# Side-chain changes in a nanobody directed at a DUF2267 protein

The target, a DUF2267 domain-containing protein: MRWDAFLEQVQERGQYATPQEAERSARTVLALLGAHLVGEVRAELAARLPETFAVILLNPLQATEPLSPERFVRATAAWIEGATERTAAWDVSAVLSVAADAAGEDLTHRILLQLPPGYDLLFGHPET

The starting binder, a 118-residue nanobody (VHH): EVQLQESGGGLVQAGGSLRLSCAASGSGVRIHDAGWYRQAPGKQREVVAVIGILGSTDYVDSVKGRFTISRDNAKNTVYLQMNSLKPEDTAVYYCNVRLLPGKRFEEWGKGTLVTVSS

Modelled complex:
Amino acid sequence: MRWDAFLEQVQERGQYATPQEAERSARTVLALLGAHLVGEVRAELAARLPETFAVILLNPLQATEPLSPERFVRATAAWIEGATERTAAWDVSAVLSVAADAAGEDLTHRILLQLPPGYDLLFGHPET
Amino acid sequence: EVQLQESGGGLVQAGGSLRLSCAASGSGVRIHDAGWYRQAPGKQREVVAVIGILGSTDYVDSVKGRFTISRDNAKNTVYLQMNSLKPEDTAVYYCNVRLLPGKRFEEWGKGTLVTVSS
């Protein structure tokens, strides 16, 4: 997916007033997501994203313990000036749902298998 | 197109209980976060309770311990359980939802009247 198409989808999904706000949310959320993924799943997702975000995914921080969905949202809020848990939850949902569209159903399912329970809500899929 | 269906209002004696429901319907949309608001005659609409996508809740002080907001994601529905009702709880109650994905990210219910008699 091209950079401008991905960012436009994030901006529309999140209802961001500026592309800069959309990019900040995308960078923050994808950096955190990349720290949770390993192996082929991470590489396959990176191949579906623009190069800038693919680089973020392929250079993850060393993960020691996966974050719960609640802690993921709190971590996102800590990186964004002025954010609350409510606004960060929206940012996470907006970015992850666009990433799920780019990944497609099969890869999104495989991503969810690497994550703690509850991330399906943030990717935009109801619990089964 | 998204539609909200509110139900559960009515007349109840002080000390009684009611349960409000707000169900969202429409292709492909799901409630991200939601709240219940109320408006008494001659007053501004005020927040009563809110619930986030991961289930966190918050309440206005006057209803803490008496009201409980909850959600059922499979039914795309939000609830407000109102216990120990007081005459000052009399108002029109509205649900408000934010939806993801979709072009229209916020919807308001039509309102349901709750009357608490002494």

Residues are numbered sequentially along each chain, not by an antibody scheme. All structures and outcomes below were computed, and remain unverified by experiment.

The site was largely helical. The binder's CDR1 loop met target Arg86, Ala89, Trp90 and Ser93, along with loop residues Gly124 and Pro126. CDR2 rested on target Pro69, Glu70, Leu121 and Leu122, while CDR3 reached target Arg13, Gln15, Trp90 and Ser93. Each mutant was made from, and compared with, the working design, meaning the best binder up to that point.

## Isoleucine 53 to phenylalanine, arginine 98 to glutamine

Binder Ile53, in CDR2, packed against target Leu121. Binder Arg98, in CDR3, lay on target Trp90, near the like charge of Arg86. With phenylalanine and glutamine in their places, the predicted grip was greatly loosened. No reliable binding arrangement emerged, so neither change could be singled out, and the mutant was set aside.

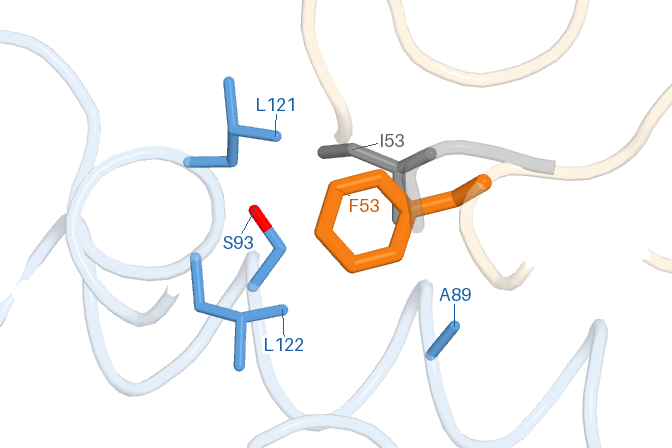
Isoleucine 53 to phenylalanine near target Ala89, Ser93, Leu121 and Leu122, with the old side chain gray, the new one orange and target residues blue. These views use one predicted model apiece and draw its polar contacts as dashes; the discussion ignores those that don't recur across predictions.

## Phenylalanine 105 to serine

Binder Phe105, in CDR3, rested on target Gln15 and Trp90. Swapping in serine left an about equally good binder in the prediction. The serine only grazed Gln15, suggesting that the ring's packing had contributed little overall. The working design kept phenylalanine.

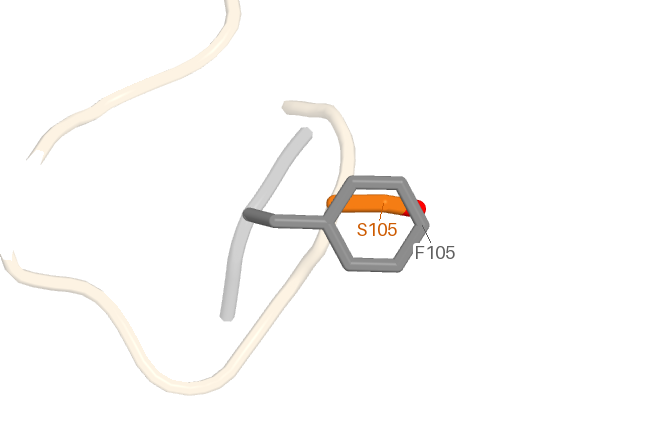
Phenylalanine 105 to serine, with the old binder laid onto the new pose and no target residue near enough to draw.

## Aspartate 33 to tryptophan

Binder Asp33, in CDR1, formed a salt bridge with target Arg86. Once tryptophan was introduced, predicted binding became weaker. The indole packed against Arg86 but could not pair with its charge. Either the lost bridge or the added bulk may have been responsible, and aspartate stayed.

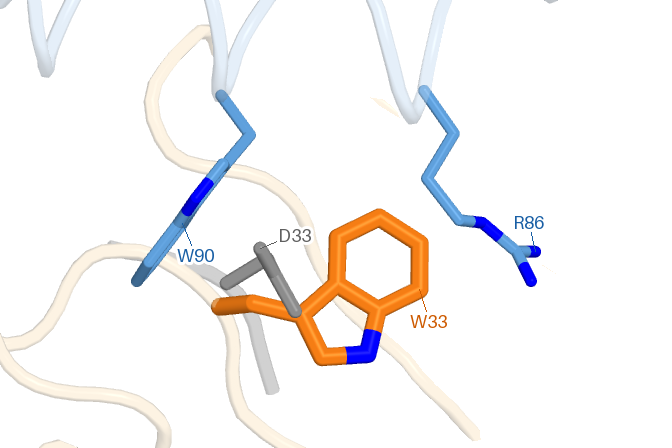
Aspartate 33 to tryptophan beside target Arg86 and Trp90.

## Arginine 98 to phenylalanine, leucine 100 to isoleucine

Binder Arg98 lay on target Trp90, and binder Leu100 touched target Arg13, Trp90 and Ser93. Changing them to phenylalanine and isoleucine sharply loosened the modelled grip, leaving no dependable pose. Both mutants that removed the positive charge near target Arg86 had now fared badly, though each carried a second change. Neither new residue was retained.

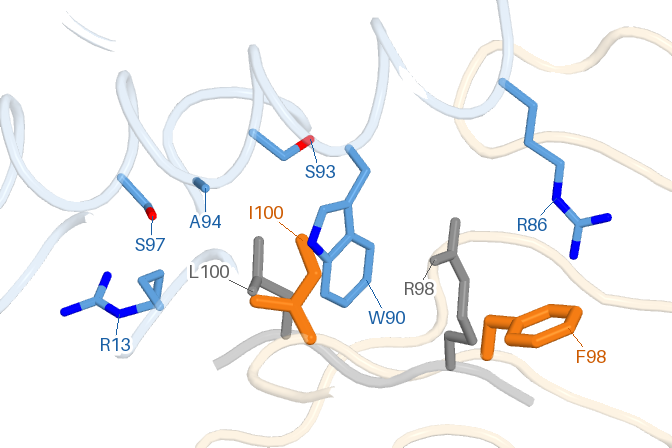
Arginine 98 to phenylalanine and leucine 100 to isoleucine near target Arg13, Arg86, Trp90 and Ser93.

## Arginine 30 to aspartate, aspartate 33 to leucine

In CDR1, binder Arg30 packed on target Gly124 and Pro126, while Asp33 paired with target Arg86. Swapping in aspartate and leucine, respectively, gave a much weaker predicted binder, which could not be placed with confidence and was dropped. A short carboxylate might cover the target loop poorly, and leucine cannot form a salt bridge, but these effects were not separable.

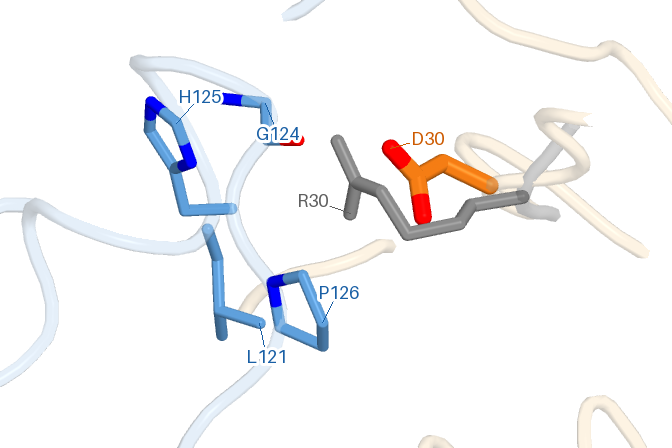
Arginine 30 to aspartate near target Leu121, Gly124, His125 and Pro126, with the mutant laid onto the earlier design's pose.

## Histidine 32 to lysine, phenylalanine 105 to asparagine

Binder His32, in CDR1, hydrogen-bonded to target Ser93 and the backbone of Ala89, and packed against Ala89 and Trp90. Binder Phe105 touched target Gln15 and Trp90. Once lysine and asparagine replaced them, computed binding became far weaker, with no trustworthy pose. Flexible lysine probably could not reproduce the bonding geometry of the histidine ring, although that change was never tested alone. The pair was discarded.

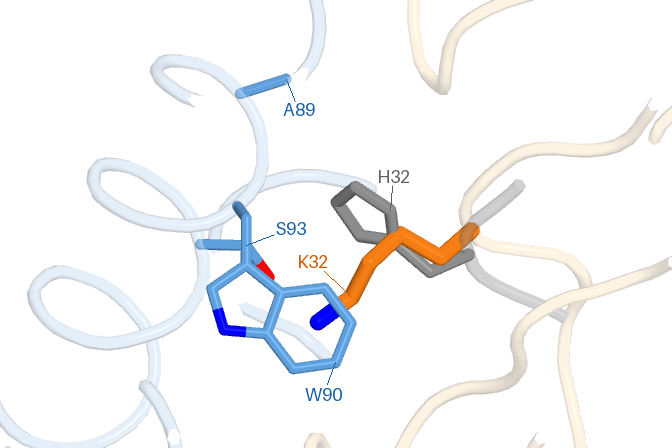
Histidine 32 to lysine beside target Ala89, Trp90 and Ser93.

## Leucine 100 to phenylalanine

Binder Leu100, which touched target Arg13, Trp90 and Ser93, was changed to phenylalanine. The predicted grip stayed much as it was. The ring kept those contacts and reached target Ala94 and Ser97, but binder His32 lost its hydrogen bond to the target's Ala89 backbone. Gain and loss may have cancelled, and leucine remained.

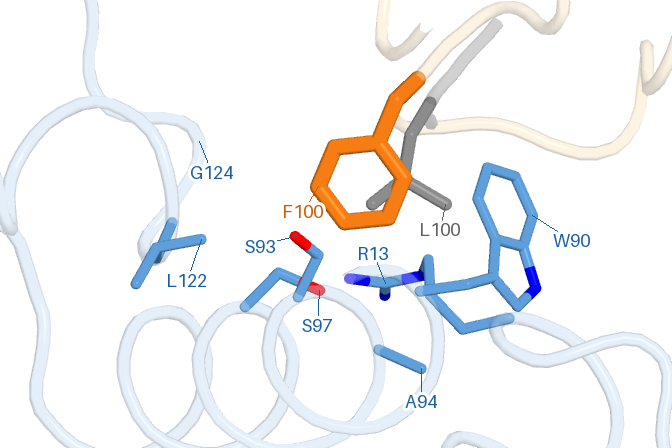
Leucine 100 to phenylalanine among target Arg13, Trp90, Ser93, Ala94 and Ser97.

## Isoleucine 53 to lysine, phenylalanine 105 to serine

Binder Ile53 touched target Leu121, and binder Phe105 touched target Gln15 and Trp90. Swapping in lysine and serine left a far weaker predicted binder without a convincing pose, and it was not kept. Because the serine alone had been about neutral, lysine was the likelier cause, perhaps by bringing a charge against a hydrophobic surface.

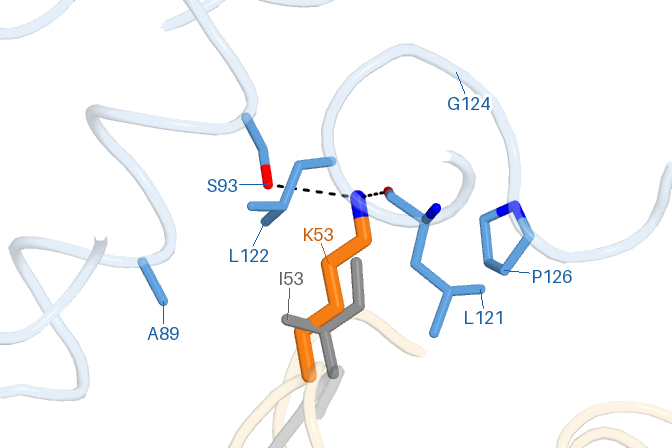
Isoleucine 53 to lysine near target Ala89, Ser93, Leu121 and Leu122.

## Isoleucine 53 to tyrosine

Binder Ile53, the neighbor of target Leu121, was next changed on its own to tyrosine. Modelled binding became much weaker, and again no reliable pose emerged. Together with the phenylalanine and lysine mutants, this suggested a confined space suited to a compact aliphatic side chain. Isoleucine was retained.

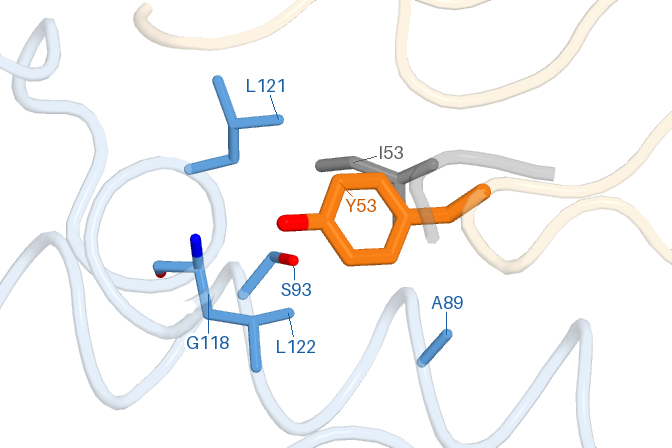
Isoleucine 53 to tyrosine near target Ala89, Ser93, Gly118, Leu121 and Leu122.

## Arginine 30 to phenylalanine, proline 101 to phenylalanine

Binder Arg30 lay on target Gly124 and Pro126, while binder Pro101, in CDR3, only brushed target Arg13. Both were changed to phenylalanine, and the predicted grip was thereby tightened.

Phe30 kept the loop contacts and added target Leu121. Phe101 packed on target Arg13, Ser97 and Gly124. Flat rings can cover proline, exposed backbone and the aliphatic stem of arginine, so broader packing was a plausible explanation, though the credit could not be divided. This mutant became the working design.

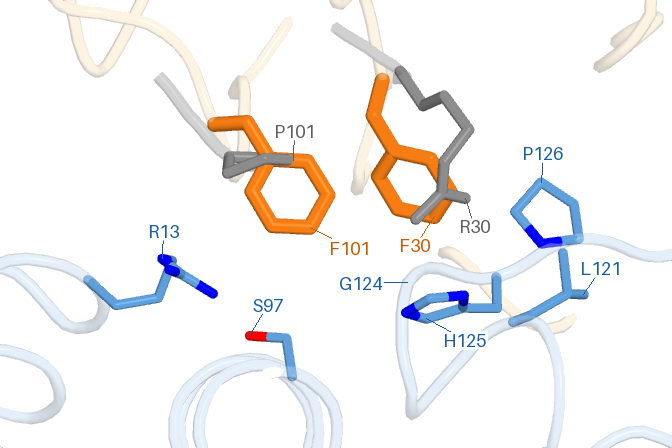
Arginine 30 and proline 101, each changed to phenylalanine, near target Arg13, Ser97, Leu121, Gly124 and Pro126.

## Lysine 103 to arginine

Binder Lys103, in CDR3, had no lasting contact with the target. Swapping in arginine gave a weaker predicted binder. The arginine made no lasting contact either, while binder Phe30 lost touch with target Gly124. The contacts did not explain how this conservative change acted at a distance. Lysine stayed.

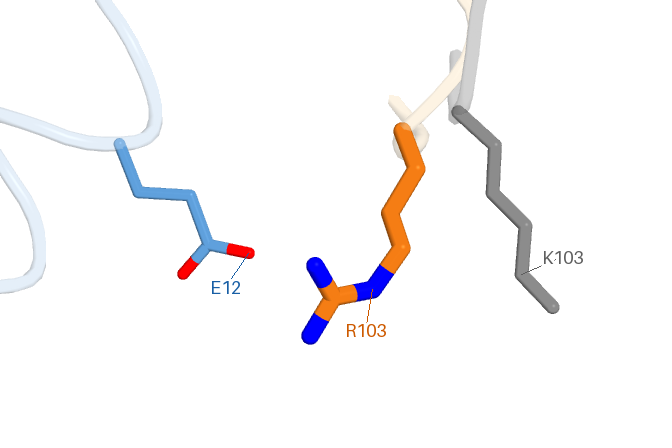
Lysine 103 to arginine, shown with target Glu12.

## Aspartate 33 to glutamate, leucine 100 to serine

In the current working design, binder Asp33 no longer bridged to target Arg86 and merely grazed Trp90. Binder Leu100 still packed on target Arg13, Trp90 and Ser93. Once glutamate and serine were introduced, predicted binding became far weaker.

Glu33 restored the salt bridge, but Ser100 made no consistent contact. Binder His32 lost both its packing and its hydrogen bond with target Ala89, and binder Phe30 left target Gly124. The bridge apparently could not make up for the lost packing, and both changes were dropped.

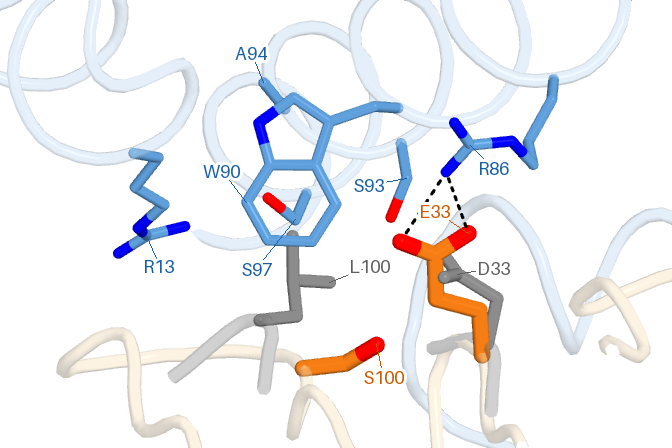
Aspartate 33 to glutamate and leucine 100 to serine near target Arg13, Arg86, Trp90 and Ser93.

## Leucine 100 to isoleucine

Binder Leu100, set against target Arg13, Trp90 and Ser93, was changed to its isomer isoleucine. The computed grip was loosened. Isoleucine kept those contacts and added target Ala94, yet the binder lost Phe30's contact with target Gly124, Phe101's with target Arg13, and His32's bond to the target's Ala89 backbone. Branching closer to the main chain may have shifted the surrounding loops, so that a local gain cost more elsewhere. Leucine was kept.

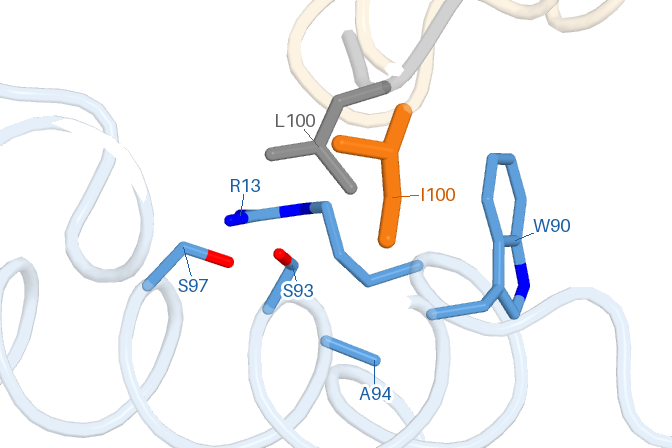
Leucine 100 to isoleucine among target Arg13, Trp90, Ser93, Ala94 and Ser97.

## Phenylalanine 105 to asparagine

Binder Phe105 still lay on target Gln15 and Trp90. Swapping in asparagine, this time alone, left a stronger predicted binder. The amide preserved both contacts and added a hydrogen bond to the backbone of target Arg13. That bond, which neither phenylalanine nor the shorter serine had made, probably accounted for the gain. The result also cast further suspicion on lysine 32 in the earlier pair, although the background now differed. Asn105 entered the working design.

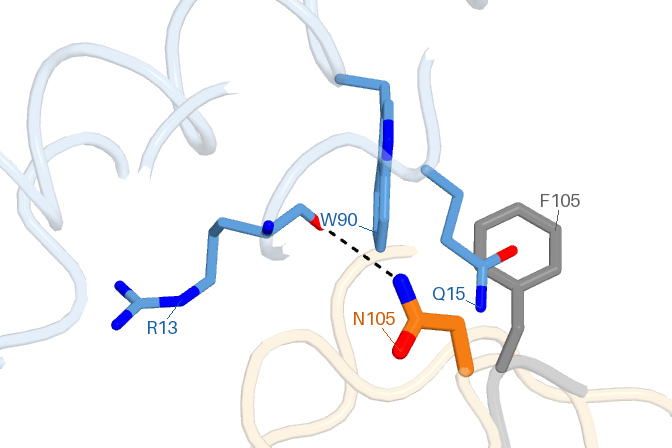
Phenylalanine 105 to asparagine beside target Arg13, Gln15 and Trp90.

## Phenylalanine 30 to methionine, leucine 54 to valine

Binder Phe30 covered target Leu121, Gly124 and Pro126. Binder Leu54, in CDR2, now touched target Pro69, Glu70, Leu121 and Leu122. Once methionine and valine took their places, modelled binding became weaker.

Met30 kept the same partners, whereas the shorter Val54 no longer reached target Leu121. Binder Ile53 and Asn73 gained packing on target Leu122 and Leu121, respectively, and binder Arg98 bonded to the target's Arg86 backbone. These additions did not compensate, perhaps because one or both new side chains fitted less snugly. The working design stood.

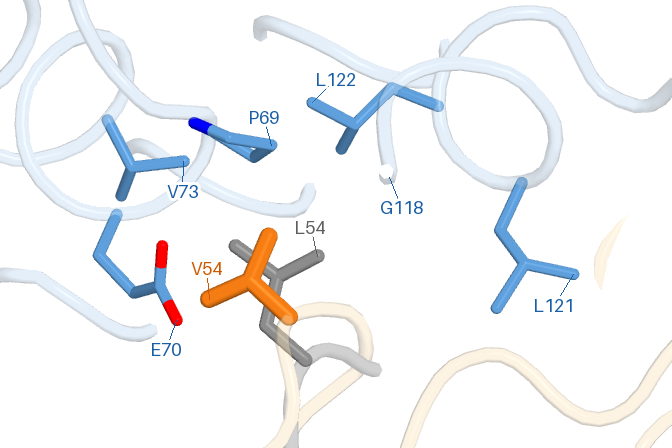
Leucine 54 to valine near target Pro69, Glu70, Val73, Leu121 and Leu122.

## Glycine 28 to asparagine, asparagine 105 to histidine

Binder Gly28, in CDR1, had no stable target contact. Binder Asn105 bonded to the backbone of target Arg13 and packed on Gln15 and Trp90. With asparagine at 28 and histidine at 105, the predicted grip was tightened.

His105 gave up the Arg13 bond and the Trp90 contact, but hydrogen-bonded to target Glu12 and packed on Glu12 and Gln15. An imidazole is a good donor to a carboxylate, which may explain the gain. Asn28 remained clear of the target, though an effect on loop shape could not be excluded. Both changes were carried forward.

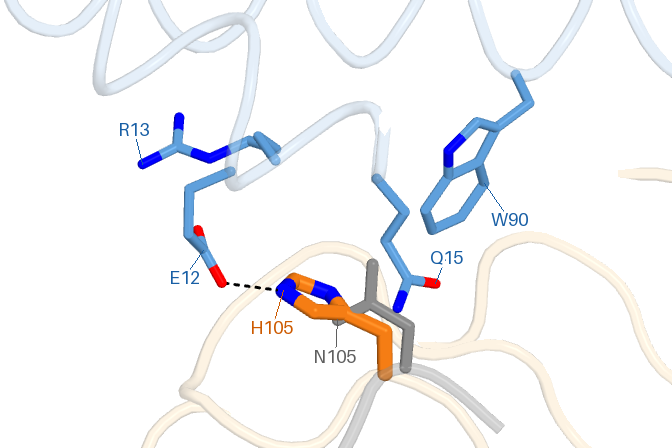
Asparagine 105 to histidine near target Glu12, Arg13, Gln15 and Trp90.

## Leucine 100 to tyrosine, phenylalanine 101 to leucine

Binder Leu100 touched target Arg13, Trp90 and Ser93, and binder Phe101 touched target Arg13, Ser97 and Gly124. Swapping in tyrosine and leucine gave a far weaker predicted binder.

Tyr100 left target Arg13 and Trp90, packing on Ser93 and Gly124 and bonding to the Leu121 backbone. Leu101 retained only target Gly124. Binder Arg104 gained contacts with target Arg13 and Gln15, but binder Phe30 left target Gly124, and the hydrogen bonds from binder His32 to target Ala89 and binder His105 to target Glu12 disappeared. CDR3 seemed to have settled differently, at the expense of established contacts. Neither change was kept.

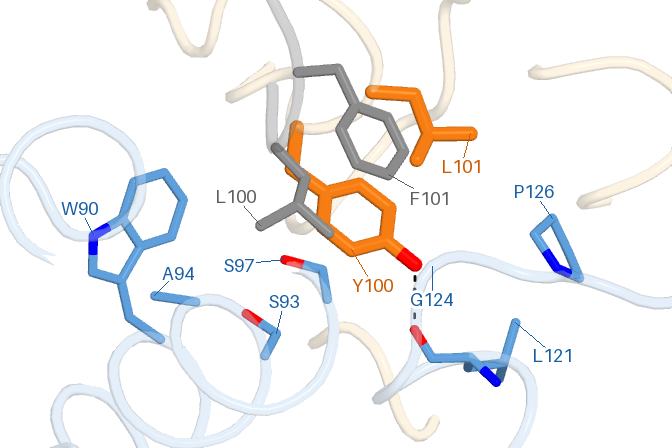
Leucine 100 to tyrosine and phenylalanine 101 to leucine near target Trp90, Ser93, Ser97, Leu121 and Gly124.

## The resulting design

The best design combined glycine 28 to asparagine, arginine 30 to phenylalanine, proline 101 to phenylalanine and phenylalanine 105 to histidine. It was predicted to bind far better than the starting nanobody, with a confidently modelled interface.

Its sequence: EVQLQESGGGLVQAGGSLRLSCAASGSNVFIHDAGWYRQAPGKQREVVAVIGILGSTDYVDSVKGRFTISRDNAKNTVYLQMNSLKPEDTAVYYCNVRLLFGKRHEEWGKGTLVTVSS

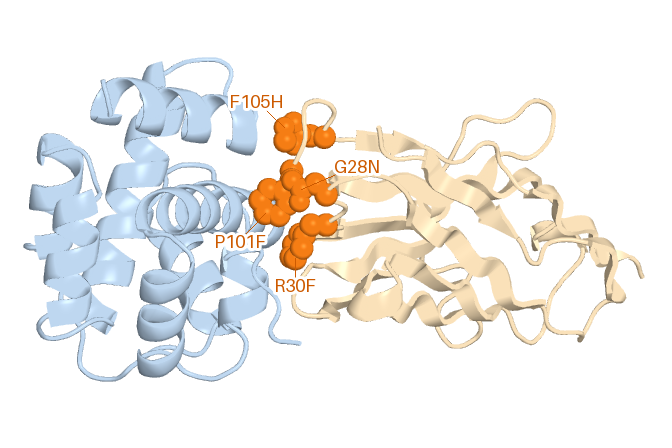
The final complex, with the target pale blue, the binder pale orange and side chains that differ from the start as orange spheres.

## What this target asked of a binder

At the center, the predictions favored binder His32, hydrogen-bonded to target Ala89 and Ser93, with binder Leu100 and Arg98 against target Trp90. Leucine's shape appeared to matter: phenylalanine was tolerated in the starting background, but isoleucine was not favored. The evidence for His32 and Arg98 came from their contacts and from paired changes only.

Around this center, the predictions favored aliphatic Ile53 and Leu54 on the target patch containing Leu121 and Leu122, and the pair Phe30 and Phe101 spanning target Pro126, Gly124, Ser97 and Arg13. At binder position 105, they favored a polar side chain long enough to hydrogen-bond near target Glu12 and Arg13.

They argued against rings or charge at binder position 53, tryptophan at 33 and arginine at 103, and, less directly, serine or tyrosine at 100. A salt bridge to target Arg86 was neither essential nor sufficient. New contacts tended to improve predicted binding only when the hydrogen bonds and packing at the center survived.